# Designing a nanobody against bacterial ammonia monooxygenase

Target, bacterial ammonia monooxygenase (possibly a single domain): MKLRRWGDRAGEREGLTFWCPGCQGPHAVTTRGPGAWTFNGDLDAPVFSPSVLVQAEYPDGRRVCHSFVGMGGAPAGHIVFLSDCTHALAGQTVPLPDWPGT

Starting nanobody, numbered sequentially along the chain: QVQLVETGGGLVQPGGSLRLSCAASGFTFEDYWFGWARQVPGKGLEWVSYIDDDGNEIYQSSVKGRFTISRDNAKSTVYLQMNSLKPEDTAVYYCARETGGYDSSGYYLRPYYWGQGTQVTVSS

Co-folded model of the target and the binder:
Amino acid sequence: MKLRRWGDRAGEREGLTFWCPGCQGPHAVTTRGPGAWTFNGDLDAPVFSPSVLVQAEYPDGRRVCHSFVGMGGAPAGHIVFLSDCTHALAGQTVPLPDWPGT
Amino acid sequence: QVQLVETGGGLVQPGGSLRLSCAASGFTFEDYWFGWARQVPGKGLEWVSYIDDDGNEIYQSSVKGRFTISRDNAKSTVYLQMNSLKPEDTAVYYCARETGGYDSSGYYLRPYYWGQGTQVTVSS
């Protein structure tokens, strides 16, 4: 499966998580509640709007991942990485993978 | 102030076991995902395991079946039980807080919070 459901315990927000092949880790978007992304409702060929930007300090340095899922040049169910990504998939479009270890 | 403190590292023989702990403070523990990553000597940082806020676990293939991540919301603590340790498991192990939820601007500035790391050495 490409997506897992996510929600806080208060029930005020919920959303979906996907595995980012560039960061080799999870990214989350909210689909209901404050700050929600638009989601096309298709768990097998997702489209999220707008972009997903993740910036973080890791023990081995600062990382940036900036992507579109199913838009911005990516077909539904694919992810395109913008050139400002700090990982090896910057500028590439790949299928959104299944979660590892499933 | 968000704080993650790892303990439980040490020297162990191949085939041995260790249990790492990550004590968390400064935030509502039960709302967050947690993970373990490791820095292997001469290599980059690689993920090991994640646990979500509902307790669902995922594992890197090289540790699946040997390592178990868990959480205790009452103690605000994440654990990594490491069994059947191999020399290639030698690394500094870091606990990390991952979080969900983004704002409607389409940009997410999510600070990953990391512990100081704890050394695990597997050697005969």

Every structure and outcome here comes from prediction, and no binding was measured.

## The three CDR loops

Round 1. What happens on mutating the binder's glutamate 30 to methionine, tyrosine 50 to leucine, serine 104 to methionine and serine 105 to asparagine?

Result: Predicted binding is weaker, so the starting design stays. Originally, Glu30 meets target Arg9, Tyr50 lies against target Trp19, Gly25 and Pro26, and Ser104 shares a backbone hydrogen bond with target Gly35. Ser105 has no lasting partner. The variant cannot be placed reliably, and no single mutation can be blamed.

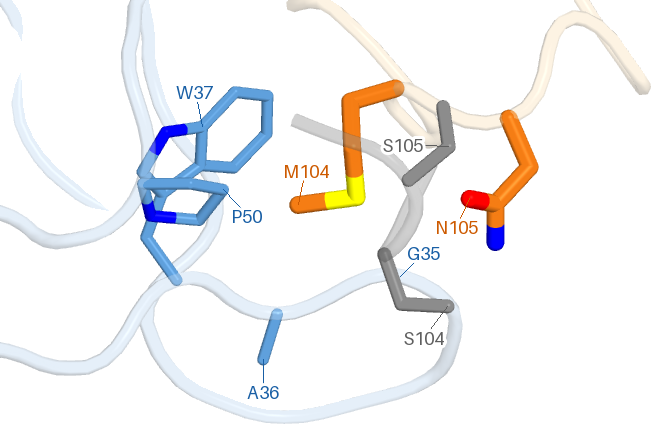
Serine 104 to methionine and serine 105 to asparagine on the earlier pose, with old side chains gray, new ones orange, and target Gly35, Trp37 and Pro50 blue. The close-ups each come from a single predicted structure, whose polar contacts are dashed; some don't hold up in repeat predictions, and the text doesn't count them.

Round 2. What does changing glycine 100 to leucine do in CDR3?

Result: The mutation is predicted to be neutral and is not kept. Leucine rests on target Trp6 and Ala28, which glycine only grazes, and binder Asp52 gains a salt bridge to target Arg4. The contacts do not explain why no benefit follows.

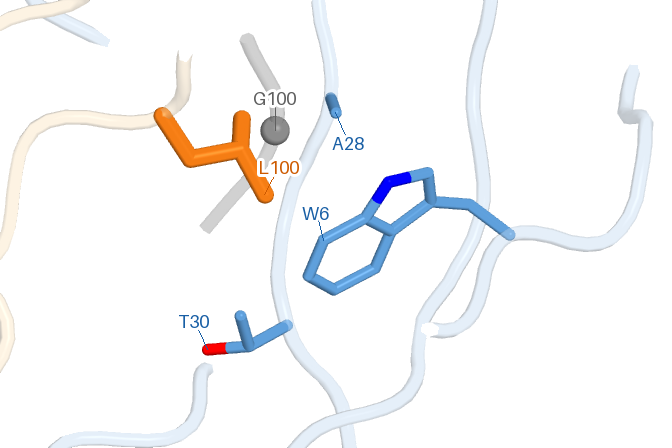
Glycine 100 to leucine, with target Trp6, Ala28 and Thr30.

Round 3. How does glycine 106 to arginine fare, further along CDR3?

Result: Computed binding holds level, and glycine stays. Arginine reaches target Pro50, but hydrogen bonds to target Arg9, Thr30 and Gly35 disappear elsewhere, so gains and losses may cancel.

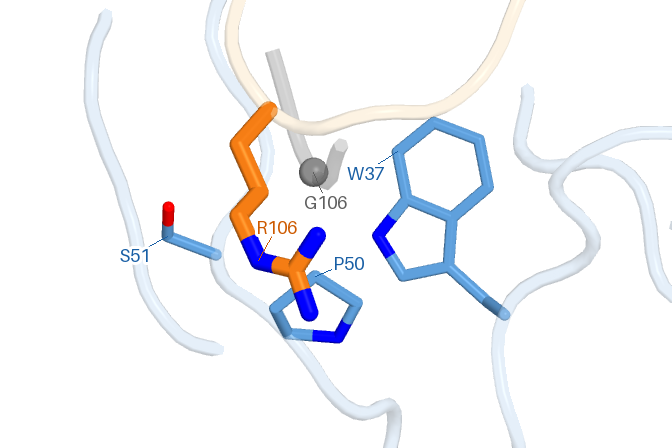
Glycine 106 to arginine, with target Trp37, Pro50 and Ser51.

Round 4. What follows from tyrosine 112 to phenylalanine, near the end of CDR3?

Result: Predicted binding is about the same, and tyrosine is retained. The ring still meets target Ala56 and Tyr58, though it leaves Val54. The hydroxyl appears dispensable in this pose.

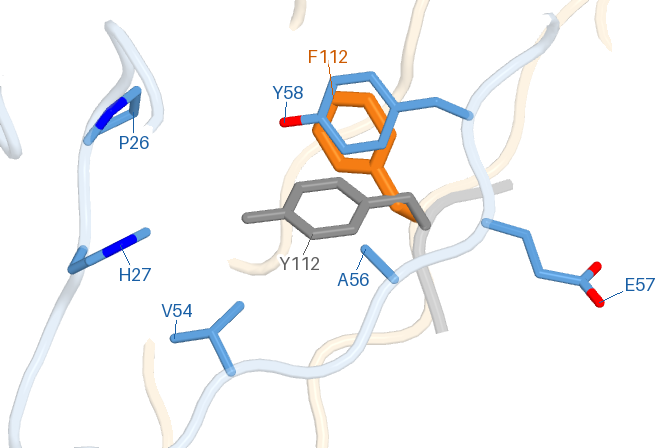
Tyrosine 112 to phenylalanine, with target Val54, Ala56 and Tyr58.

Round 5. What about glutamate 30 to threonine in CDR1, with leucine 109 to histidine in CDR3?

Result: Computed binding goes down, and both are discarded. Beforehand, Glu30 touches target Arg9 and Leu109 touches target Gln55; afterward, no dependable complex emerges. Removing an acid beside arginine could matter here and in round 1, but neither round isolates it.

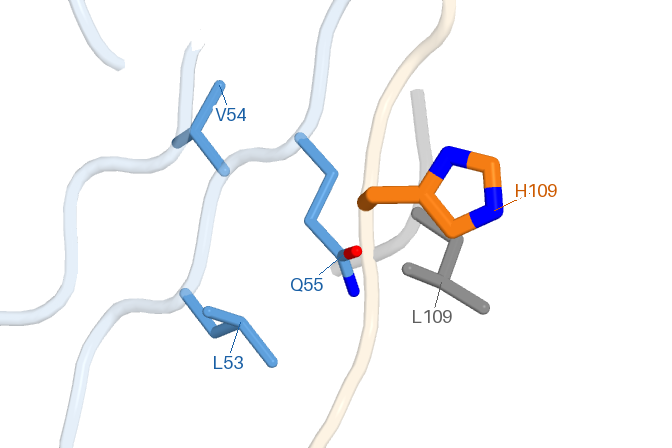
Leucine 109 to histidine, with target Leu53, Val54 and Gln55.

Round 6. How does the design respond to aspartate 53 to glutamate in CDR2 and tyrosine 102 to aspartate in CDR3?

Result: The pair is predicted to be neutral and is set aside. Position 53 loses its backbone hydrogen bond to target Arg9, and position 102 gives up packing against target Ala28, Trp37 and Val54. A new hydrogen bond from binder Arg110 to target His27 may partly compensate.

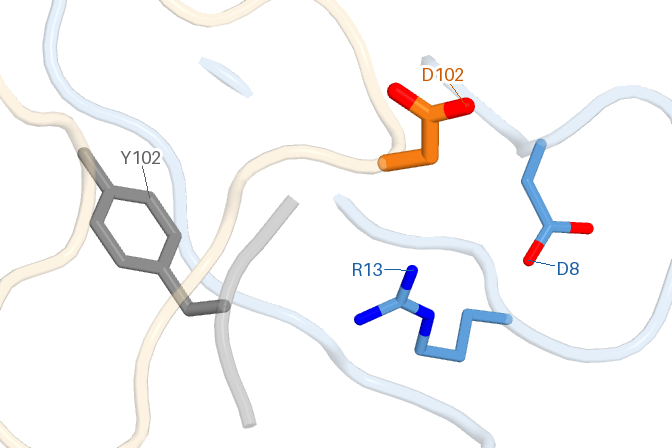
Tyrosine 102 to aspartate on the new pose, with target Asp8 and Arg13.

## CDR3 along the target's strands

Round 7. What is the effect of serine 104 to glutamine with leucine 109 to asparagine?

Result: Computed binding hardly moves, so neither is adopted. Gln104 lies against target Gly35 and Trp37 but lacks serine's backbone hydrogen bond, while Asn109 only brushes target Gln55. Leucine's packing there seems inessential at this stage.

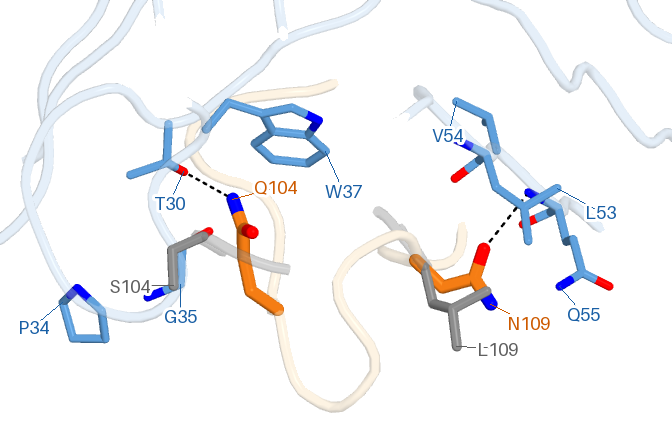
Serine 104 to glutamine and leucine 109 to asparagine on the new pose, with target Gly35, Trp37 and Gln55.

Round 8. What comes of glycine 101 to leucine with glycine 106 to proline?

Result: Predicted binding is stronger, making this the best design so far. Both glycines only skim the target. Leu101 now packs against target Trp6, Gly7 and Asp8, with a backbone hydrogen bond to Arg13, and Pro106 settles on target Gly35 and Trp37. Nonpolar contact with the tryptophans, or a stiffer loop, may outweigh hydrogen bonds lost at binder positions 102 and 104. The two mutations' shares cannot be separated.

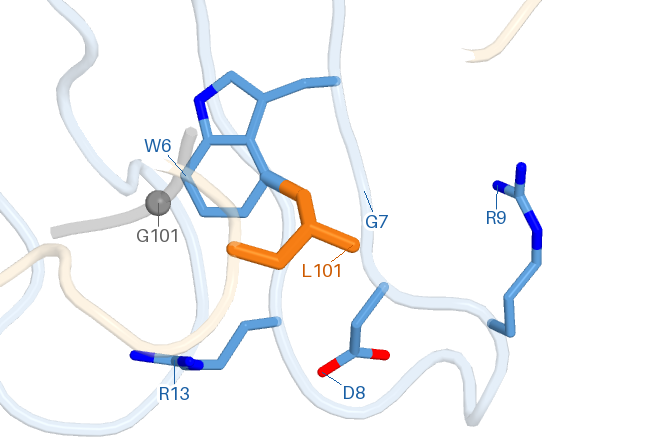
Glycine 101 to leucine on the new pose, with target Trp6, Gly7, Asp8 and Arg13.

Round 9. How do leucine 109 to phenylalanine and tyrosine 112 to glutamate fare together?

Result: They are predicted to be deleterious and are dropped. Before the change, Leu109 contacts target Gln55 and Tyr112 contacts target Ala56 and Tyr58; the variant's position is uncertain. Since phenylalanine is tolerated at 112 in round 4, a charge may suit this patch less than a ring, though bulk at 109 could also be responsible.

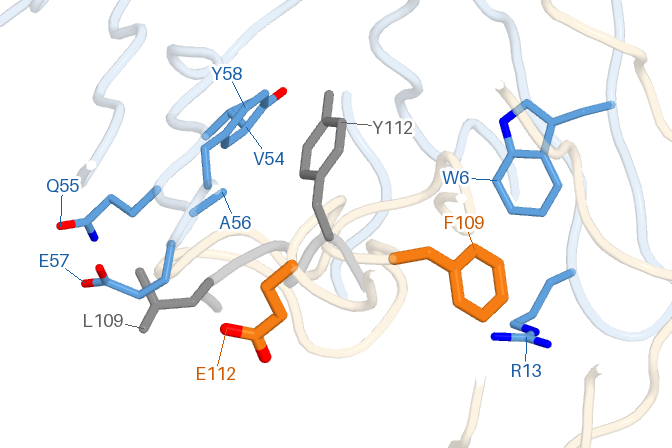
Leucine 109 to phenylalanine and tyrosine 112 to glutamate, with target Gln55, Ala56 and Tyr58.

Round 10. What does glutamate 98 to glycine do at the start of CDR3?

Result: Computed binding goes up, and Gly98 is carried forward. Glutamate lies against target Pro26, whereas glycine makes no persistent contact. Elsewhere, binder Glu30 gains a salt bridge to target Arg9, and binder Leu101 packs against target Arg13. The benefit may come from removing a charge beside a nonpolar ring or from letting the loop resettle.

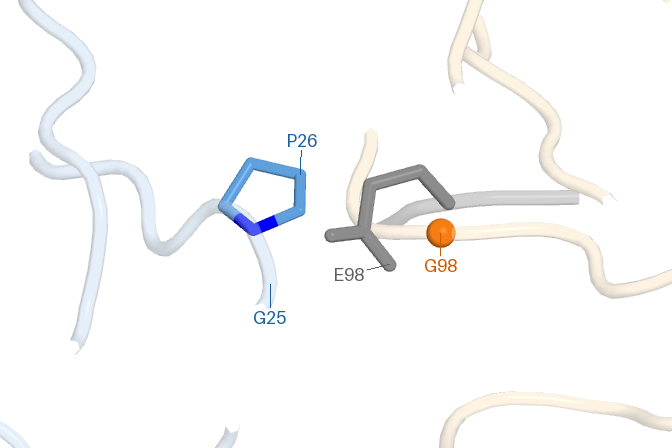
Glutamate 98 to glycine, with target Gly25 and Pro26.

## The surface around target Pro26

Round 11. What happens with tryptophan 33 to phenylalanine in CDR1, plus serine 104 to aspartate, proline 106 to glycine and tyrosine 112 to phenylalanine?

Result: Predicted binding is far weaker, and none is kept. In the best design so far, Trp33 touches target Pro26, Ser104 hydrogen-bonds to target Ala28 and Thr30, and Pro106 meets target Gly35, Trp37 and Pro50. Tyr112 now hydrogen-bonds to target His27 and the Pro26 backbone, so its hydroxyl may matter more than in round 4. With four mutations and no credible new pose, that remains conjecture.

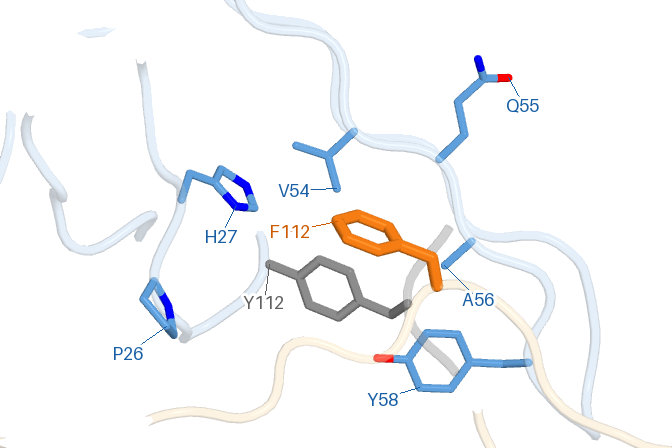
Tyrosine 112 to phenylalanine, with target Pro26, His27, Val54 and Tyr58.

Round 12. What follows from tyrosine 50 to threonine in CDR2 and arginine 110 to aspartate in CDR3?

Result: Computed binding falls sharply, and the pair is rejected. Tyr50 covers target Trp19, Gly25 and Pro26, while Arg110 scarcely reaches target Gln55. The variant has no reliable placement. As in round 1, a smaller side chain may fail to replace the aromatic ring, although the charge reversal could contribute.

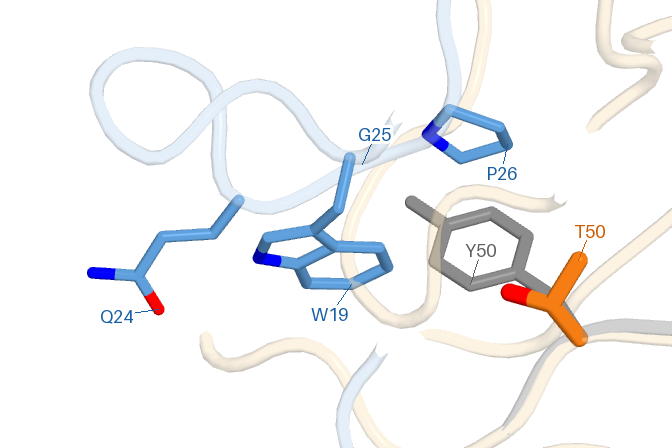
Tyrosine 50 to threonine on the earlier pose, with target Trp19, Gly25 and Pro26.

Round 13. What is the effect of threonine 99 to proline with proline 106 to glycine, both in CDR3?

Result: The combination is predicted to be beneficial and becomes the best design so far. Where threonine just grazes target Ala28, Pro99 packs against both Ala28 and Pro26, plausibly a good nonpolar match. Gly106 gives up proline's contacts. The pose shifts, moving binder Trp33 from target Pro26 onto Arg4 and Trp99, so the gain need not be local.

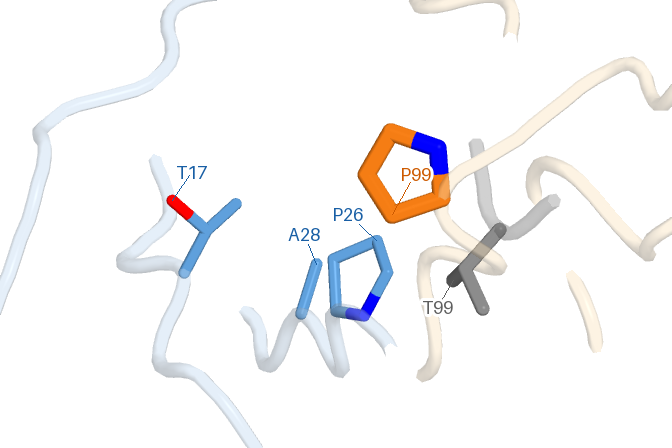
Threonine 99 to proline, with target Thr17, Pro26 and Ala28.

## CDR3 beside target Trp6 and Ala28

Round 14. What comes of proline 99 to aspartate, leucine 101 to glycine, aspartate 103 to histidine and tyrosine 112 to glutamate?

Result: Computed binding drops steeply, and the set is discarded. In a shifted pose, Asp99 loses target Pro26 and Ala28, and Glu112 lacks tyrosine's hydrogen bond to the target Pro26 backbone. Gly101 surrenders packing on target Trp6 and Ala28 through Thr30, while His103 trades target Gly35 for a backbone hydrogen bond to Arg13. The combined loss of packing is a likely cause.

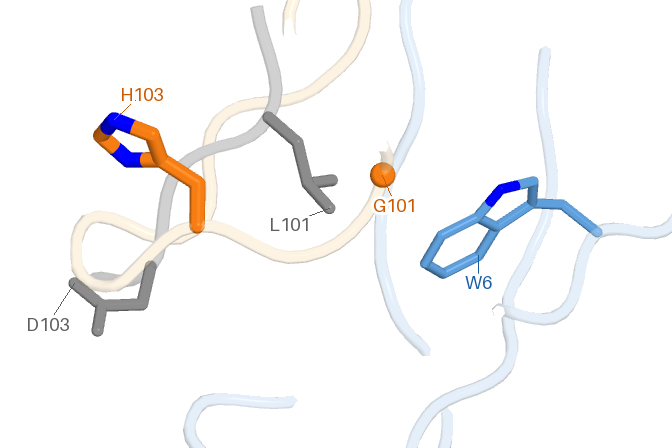
Leucine 101 to glycine and aspartate 103 to histidine on the new pose, with target Trp6.

Round 15. How does aspartate 52 to asparagine in CDR2 fare alongside proline 99 to leucine?

Result: Predicted binding is much weaker, so neither stays. Asp52 lightly touches target Arg4 and Pro99 sits on target Pro26 and Ala28, but their replacements cannot be located with confidence. Leucine is also nonpolar, so proline's compact, rigid ring may be what counts. Losing the charge near target Arg4 is another possibility.

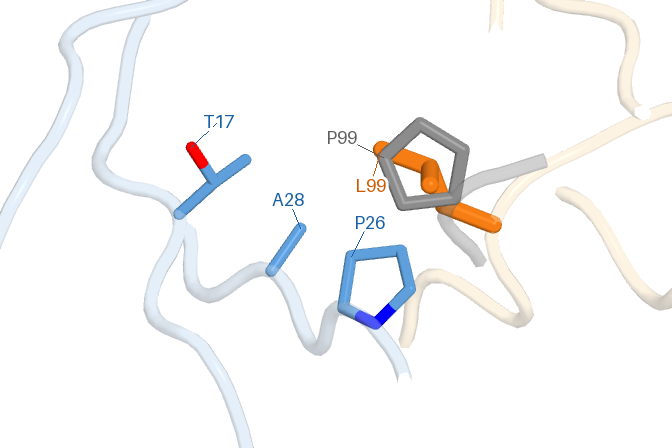
Proline 99 to leucine, with target Thr17, Pro26 and Ala28.

Round 16. What about proline 99 to aspartate, leucine 101 to glycine, tyrosine 102 to lysine and aspartate 103 to tyrosine?

Result: The set is predicted to be strongly deleterious and is dropped. The pose shifts, and positions 99 and 101 lose their packing as in round 14. Lys102 leaves target Thr30, Trp37 and Val54 for Asp8 and Arg13, and Tyr103 loses target Gly35. Each replacement of Pro99 accompanies a large setback, though always with other mutations.

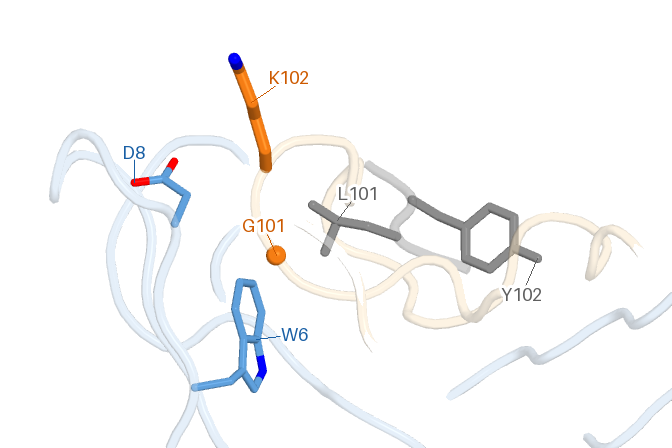
Tyrosine 102 to lysine and leucine 101 to glycine on the new pose, with target Trp6 and Asp8.

Round 17. What happens with glycine 100 to proline, leucine 101 to glycine, tyrosine 108 to threonine and proline 111 to threonine?

Result: Predicted binding is far stronger, and all four enter the best design so far. Binder Pro100 exchanges a backbone hydrogen bond with target Ala28 for packing on target Trp6, which binder Tyr102 also reaches as Gly101 withdraws. Thr108 lies against target Leu53 and Gln55, where tyrosine made only slight contact with Gln55, and position 111 begins to brush the target. Leu101 may be expendable once its neighbours cover target Trp6, but no mutation earns the credit alone.

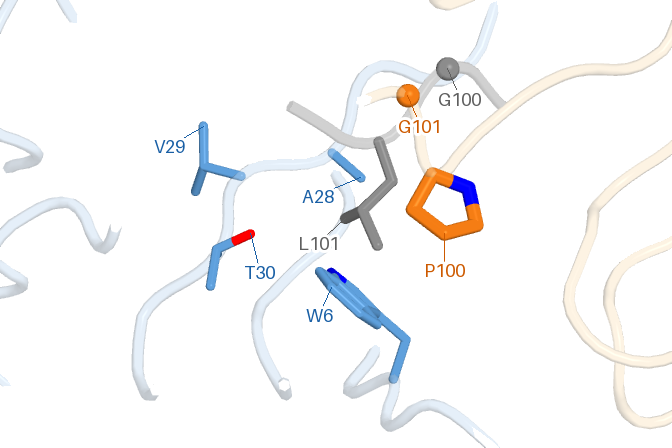
Glycine 100 to proline and leucine 101 to glycine, with target Trp6, Ala28, Val29 and Thr30.

Round 18. What follows from tyrosine 102 to glycine with arginine 110 to asparagine?

Result: Computed binding goes down, and neither is kept. Gly102 loses target Trp6 and Arg13. Asn110 moves from target Gln55 to His27, Ala28 and Val54, while binder Thr108 loses its packing and binder Leu109 its backbone pairing with target Leu53. Because losing Tyr102 is tolerated in round 6, in an earlier loop, the disturbed pairing may matter as much as the missing ring.

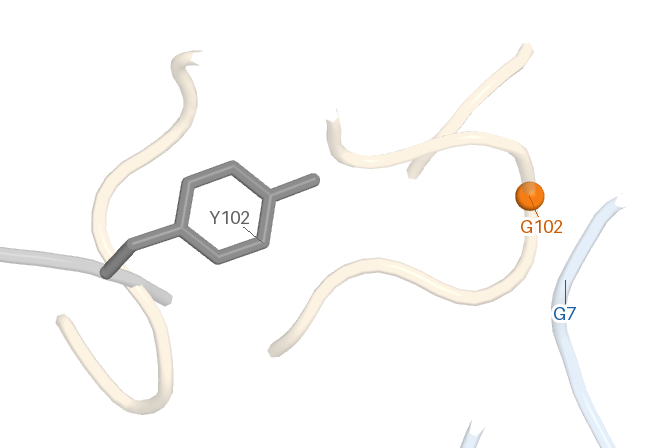
Tyrosine 102 to glycine on the new pose, with target Gly7.

## The whole interface

The best design overall comes from round 17, with predicted binding far stronger than at the start and a confidently modelled interface. It carries glutamate 98 to glycine, threonine 99 to proline, glycine 100 to proline, tyrosine 108 to threonine and proline 111 to threonine. Positions 101 and 106 have returned to glycine.

Final sequence: QVQLVETGGGLVQPGGSLRLSCAASGFTFEDYWFGWARQVPGKGLEWVSYIDDDGNEIYQSSVKGRFTISRDNAKSTVYLQMNSLKPEDTAVYYCARGPPGYDSSGYTLRTYYWGQGTQVTVSS

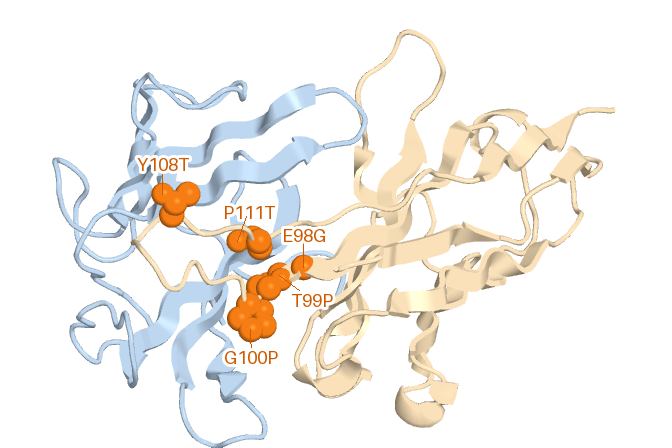
The final complex, with the target pale blue, the binder pale orange and side chains that differ from the start as orange spheres.

The predictions favor a CDR3 that opens with compact, uncharged residues: glycine at 98, proline at 99 against target Pro26 and Ala28, and proline at 100 joining Tyr102 on target Trp6. Further along, they favor threonine at 108 and a backbone at 109 that pairs with target Leu53 and Gln55.

Binder aromatics Trp33, Tyr50 and Tyr112 surround target Pro26, while acidic Glu30 and Asp31 sit by target Arg9 and Asp52 pairs with target Arg4. The framework adds nonpolar contacts that no round tests: Trp47 on target Trp19, and Leu45 and Trp114 on target Tyr58 and Pro59.

The predictions disfavor replacing Pro99, shrinking Tyr50, putting glutamate at 112, and removing the acids at 30 or 52. Each of these warnings rests on mutations made in combination.